# Antibody Fv variants against a DUF1311 domain-containing protein

The target was a DUF1311 domain-containing protein from Sphingomonadales.

Target sequence: MILLTLLAAAQTQTIDCDNAVTQSAMTQCARQSFAKADALLNAEYRQTMAIMRKLDAEPGSHPAGDTRPGYAAALTEAQRAWIAFRDAHCRTMGYQMRGGSAEPMLVWGCRETLTRDRTEQLIDLRKN

Starting Fv, numbered sequentially along each chain: VH: QVQLQESGPGLVKPSETLSLTCTVSGFSVSSADQHWVRQAPGKGLEWLGVIKYRRRTHYNTPFTSRLTISVDTSKNQFSLKLSSVTAADTAVYYCARVGFDDDVHWGQGTLVTVSS VL: EIVLTQSPDFQSVTPKEKVTITCRASQSSGFFLHWYQQKPDQSPKLLIKHMLVLDSGIPSRFSGSGSGTDFTLTINSLEAEDAATYYCQQTKNHPYTFGQGTKLEIK

All structures and outcomes here are computed predictions, and none was tested experimentally.

## Step 1: heavy-chain R54→W / light-chain F32→S

Heavy-chain R54 only grazed target Q121, D124 and L125, while light-chain F32 rested against target G109. Our model suggested that R54→W/F32→S greatly hindered recognition of the target, and the parent sequence was kept. The variant could not be placed reliably, so neither edit could be singled out as the cause.

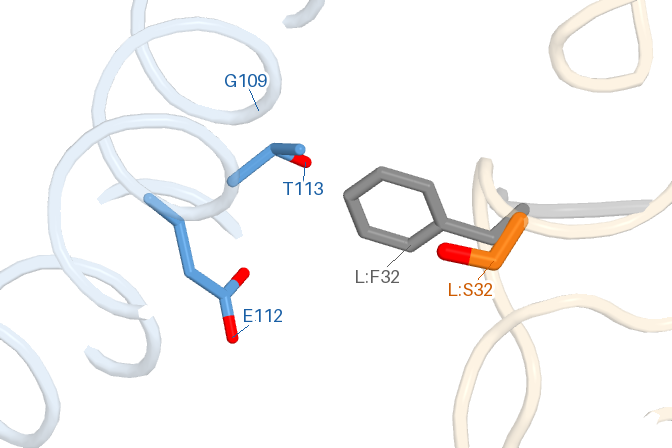
Light-chain F32→S laid onto the earlier pose near target G109, E112 and T113, with the old side chain gray, the new one orange and target residues blue. Only one of the repeated predictions is pictured each time, with dashes for its possible hydrogen bonds; the description keeps to bonds found in a majority of the models.

## Step 2: heavy-chain R54→N

This edit put a shorter, neutral side chain where arginine had brushed target Q121, D124 and L125. Predicted binding was severely impaired, and the edit was dropped. No dependable pose emerged, and the arginine's faint contacts did not explain so large a loss.

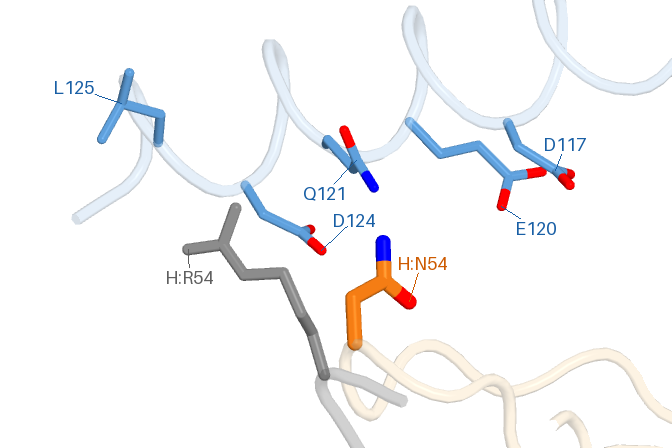
Heavy-chain R54→N with target D117, E120, Q121, D124 and L125.

## Step 3: light-chain V53→P

Light-chain V53, in CDR-L2, lay against target Q96, M97 and L106. The proline variant fell far below the parent sequence in the predictions and was set aside. Its placement was uncertain. Proline restricts the backbone and lacks an amide hydrogen, so it may have distorted the loop facing this largely nonpolar patch.

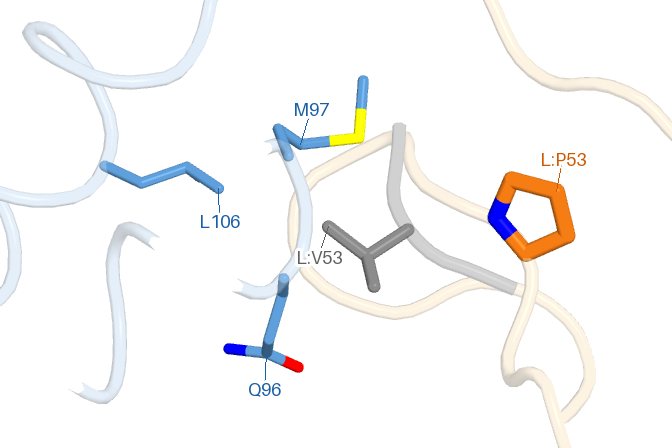
Light-chain V53→P laid onto the earlier pose, with target Q96, M97 and L106.

## Step 4: heavy-chain F100→D

Heavy-chain F100, in CDR-H3, sat against target F85 and H89. With aspartate there, the modelled complex seemed much more loosely bound, and phenylalanine stayed. The model found no convincing arrangement, probably because a small, charged side chain is costly to bury beside these two rings.

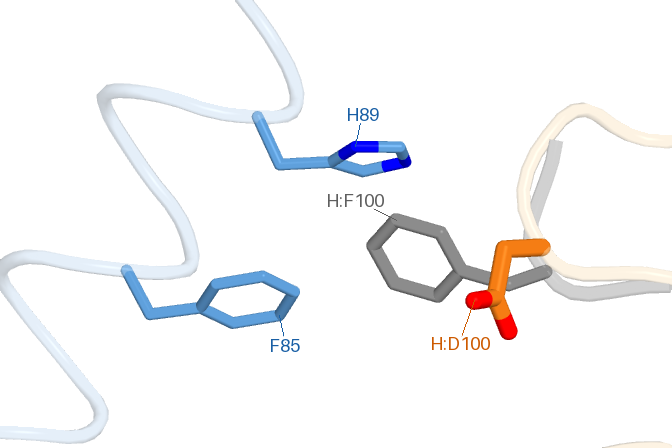
Heavy-chain F100→D laid onto the earlier pose, with target F85 and H89.

## Step 5: light-chain H94→R

Light-chain H94, in CDR-L3, had no consistent contact with the target. Arginine improved predicted target engagement, and the variant became the parent sequence. The new residue formed a salt bridge with target E120. Its greater reach and positive charge likely helped in this background by engaging an acid that histidine had missed.

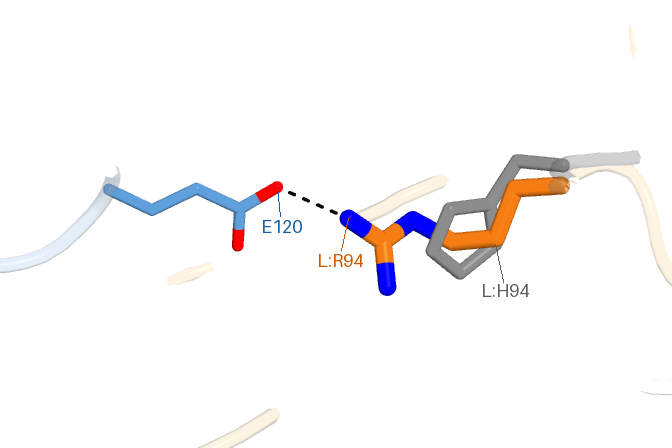
Light-chain H94→R with target E120.

## Step 6: heavy-chain K52→F / light-chain V53→I

Heavy-chain K52 formed a salt bridge with target D117, and light-chain V53 touched target Q96 and M97. Our model estimated that K52→F/V53→I sharply diminished binding, so neither edit was kept. No trustworthy pose was available. Losing the charge pair was a plausible cause, but crowding by the larger isoleucine could not be excluded.

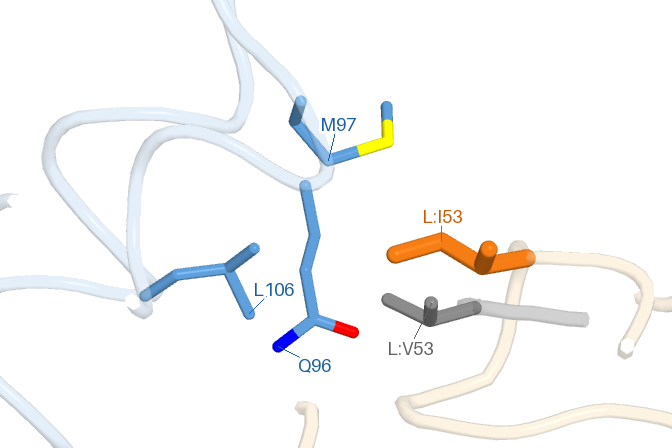
Light-chain V53→I with target Q96, M97 and L106.

## Step 7: heavy-chain D102→Y / light-chain F32→S

Heavy-chain D102 leaned on target M93, and light-chain F32 on target G109. The model suggested that D102→Y/F32→S had little effect on recognition, and the parent sequence stood.

Neither new residue held a lasting contact. Heavy-chain K52 switched its salt bridge from target D117 to E120, heavy-chain F100 reached target L114, and light-chain F31 traded target M105 for M93. These shifts may have offset the losses. Serine at light-chain 32, also present in step 1, was therefore tolerated in at least this setting.

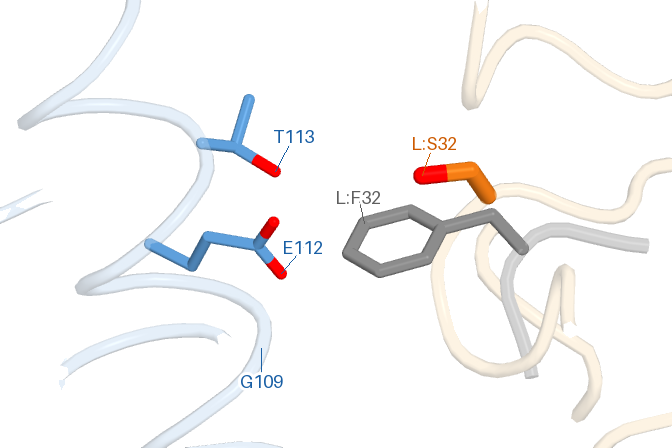
Light-chain F32→S with target G109, E112 and T113.

## Step 8: heavy-chain R56→G

Heavy-chain R56 lay along target E120, hydrogen-bonded to its backbone and formed a salt bridge with target D124. In predicted binding, the glycine variant was heavily impaired, and it was discarded. It had no well-defined pose. Removing the side chain presumably cost these interactions with the acidic helix and may also have loosened CDR-H2.

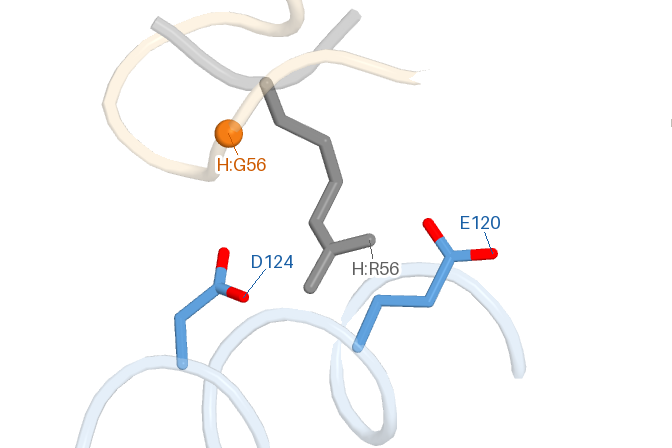
Heavy-chain R56→G with target E120 and D124.

## Step 9: heavy-chain D102→F

Phenylalanine replaced the heavy-chain aspartate that touched target M93. The variant roughly matched the parent sequence in the predictions and was not adopted.

The ring found no stable partner. Elsewhere, heavy-chain D101 gained a hydrogen bond to target H89 while light-chain K49 lost one to target Q96, among other shifts. Together with step 7, this suggested that the aspartate's contact contributed little.

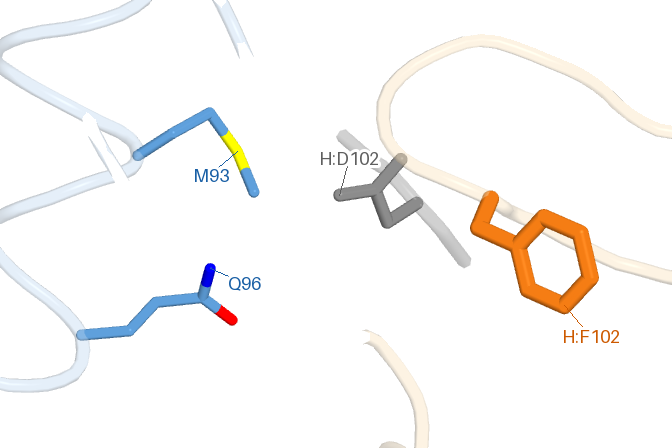
Heavy-chain D102→F with target M93 and Q96.

## Step 10: heavy-chain Y53→G/R54→W

In the parent sequence, heavy-chain Y53 only skimmed target Q121, and heavy-chain R54 made no persistent contact. With Y53→G/R54→W, the modelled complex seemed much more tightly bound, and both edits were carried forward.

The tryptophan spread across target D117, E120, Q121 and D124 and hydrogen-bonded to D124. The glycine made no regular contact, and heavy-chain D33 came near the like-charged target D117. An indole can cover a helix surface while donating a hydrogen bond, which may explain the gain. Tryptophan had fared poorly in step 1, however, with a different partner edit and parent. Glycine may have given it room or flexibility here, but neither edit was tested alone.

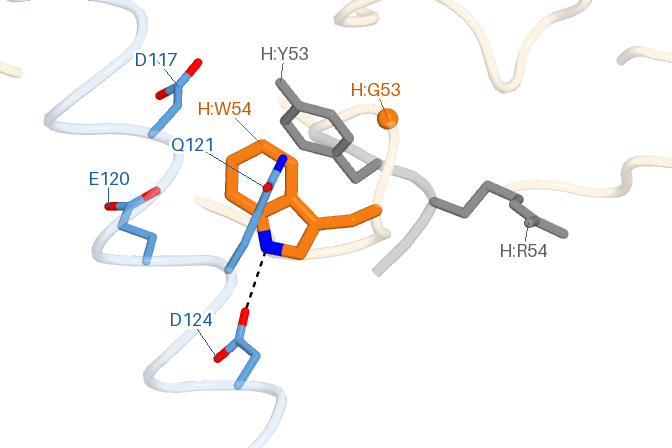
Heavy-chain Y53→G/R54→W, with the old binder laid onto the new pose beside target D117, E120, Q121 and D124.

## Step 11: heavy-chain F100→L / light-chain G30→I

Heavy-chain F100 now met target H89 through a backbone hydrogen bond, while light-chain G30 had no settled contact. F100→L/G30→I improved computed engagement, and this variant became the parent sequence.

Leucine kept the hydrogen bond and nestled against target F85 and H89. Isoleucine reached target M26, C29 and M105. Nearby, light-chain S28 engaged target C17, and light-chain F32 moved from target G109 to E112. Both new side chains plausibly buried nonpolar surface, although their contributions could not be separated.

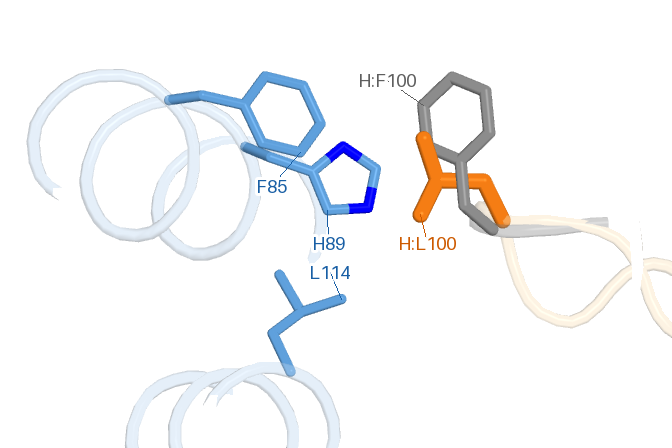
Heavy-chain F100→L with target F85, H89 and L114.

## Step 12: light-chain F31→E/K92→Y

Light-chain F31 covered target L106 and G109. Light-chain K92 hydrogen-bonded to target S33 and formed a salt bridge with target E112, close to the like-charged target R116. The model estimated that F31→E/K92→Y greatly diminished binding, and the pair was rejected. The new contacts could not be established. Placing a charge on a nonpolar patch, losing the lysine's polar interactions, or both could have been responsible.

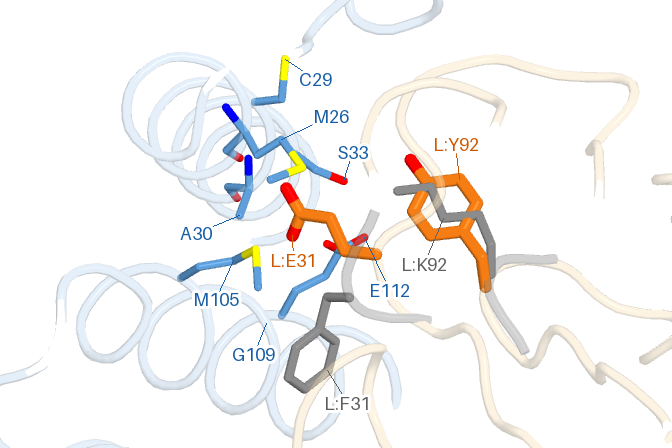
Light-chain F31→E/K92→Y laid onto the earlier pose, with target residues including S33, M105, G109 and E112.

## Step 13: light-chain F32→D

Light-chain F32 rested on target E112. Our model suggested that aspartate there hindered recognition, so phenylalanine was retained.

The aspartate made only glancing contact with target T113. Light-chain I30 lost target M26, although light-chain F31 regained target M105. Since serine had been tolerated in step 7, repulsion from target E112 seemed a likelier cause than loss of the ring alone.

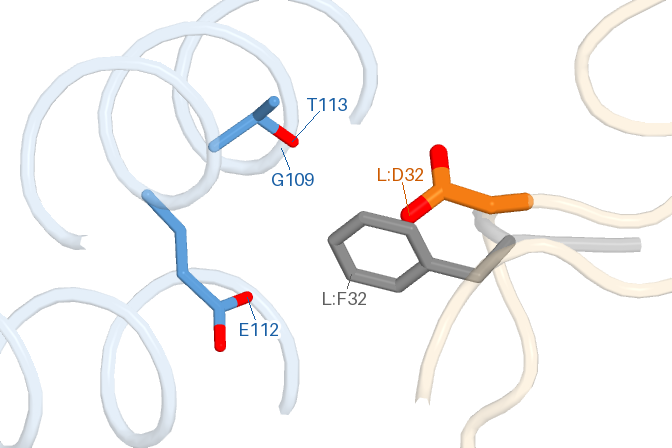
Light-chain F32→D with target G109, E112 and T113.

## Step 14: light-chain L52→V/R94→Y

Light-chain L52 touched target M97 and A102, and light-chain R94 held its salt bridge with target E120. Predicted binding of the L52→V/R94→Y variant was essentially unchanged, and the parent sequence remained.

Valine kept only target M97, tyrosine scarcely reached target E120, and heavy-chain W54 lost its packing against target D124. The contacts did not explain why these losses cost so little.

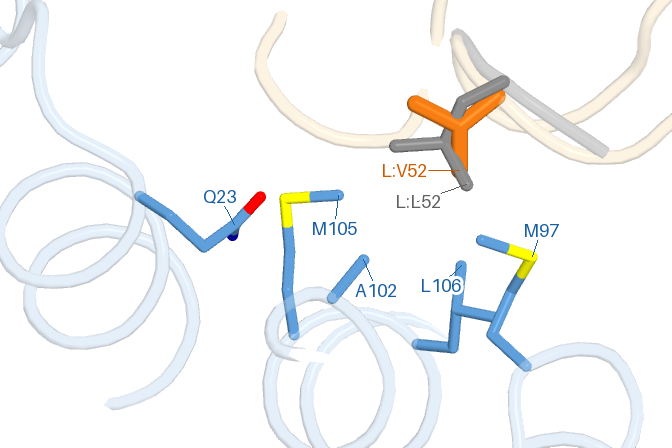
Light-chain L52→V with target Q23, M97, A102, M105 and L106.

## Step 15: heavy-chain D101→L / light-chain R94→S

Heavy-chain D101 lightly brushed target H89 and M93, while light-chain R94 paired with target E120. In the predictions, D101→L/R94→S stood about level with the parent sequence, which was kept.

Leucine remained just as peripheral, serine had no sustained contact, and heavy-chain W54 again lost packing against target D124. The salt bridge from step 5 may have mattered less once the surrounding interface had grown.

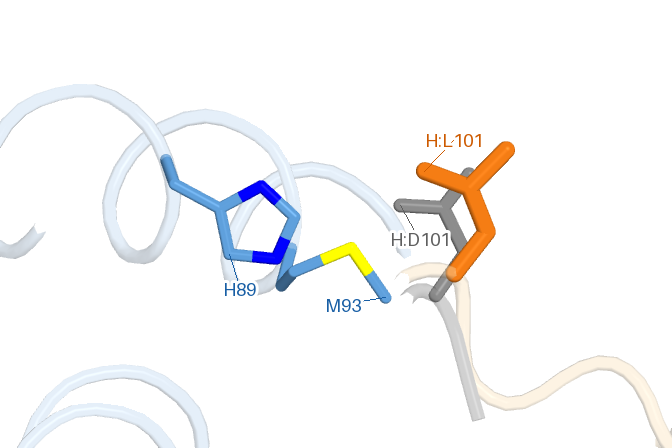
Heavy-chain D101→L with target H89 and M93.

## Heavy-chain Y53→G/R54→W/F100→L with light-chain G30→I/H94→R

The step 11 variant was the best overall. It ranked far above the starting Fv, and its interface was predicted with confidence.

Final sequence: VH: QVQLQESGPGLVKPSETLSLTCTVSGFSVSSADQHWVRQAPGKGLEWLGVIKGWRRTHYNTPFTSRLTISVDTSKNQFSLKLSSVTAADTAVYYCARVGLDDDVHWGQGTLVTVSS VL: EIVLTQSPDFQSVTPKEKVTITCRASQSSIFFLHWYQQKPDQSPKLLIKHMLVLDSGIPSRFSGSGSGTDFTLTINSLEAEDAATYYCQQTKNRPYTFGQGTKLEIK

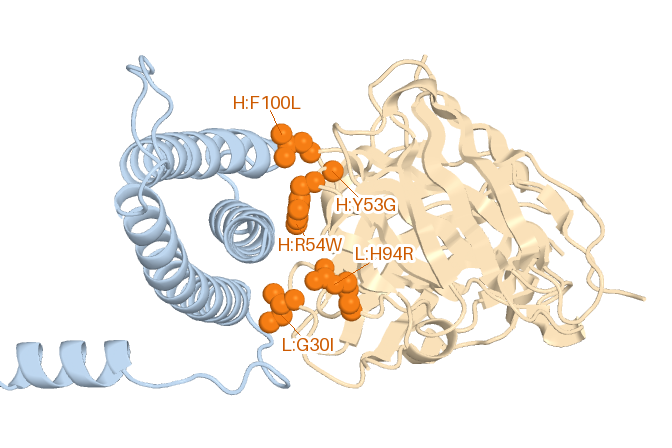
The whole final complex, with the target pale blue, the binder pale orange and side chains that differ from the start as orange spheres.

## What the predictions favored

Along the target's acidic helix, from D117 to D124, the predictions favored positive side chains at heavy-chain 52 and 56, flanking tryptophan at 54 paired with glycine at 53. Arginine at light-chain 94 helped early but was replaceable in later paired edits.

Elsewhere they favored mostly hydrophobic side chains: leucine or phenylalanine at heavy-chain 100 against target F85 and H89, isoleucine at light-chain 30 against target M26, C29 and M105, and light-chain F31 and V53 around target L106. Light-chain K92 supplied a positive partner for target E112. Support for heavy-chain K52 and light-chain I30, F31 and K92 came only from contacts and paired edits. Heavy-chain 101 and 102 and light-chain 52 tolerated the replacements tried without a gain.

The predictions disfavored aspartate at heavy-chain 100 or light-chain 32, proline at light-chain 53, glycine at heavy-chain 56 and, for unclear reasons, asparagine at heavy-chain 54.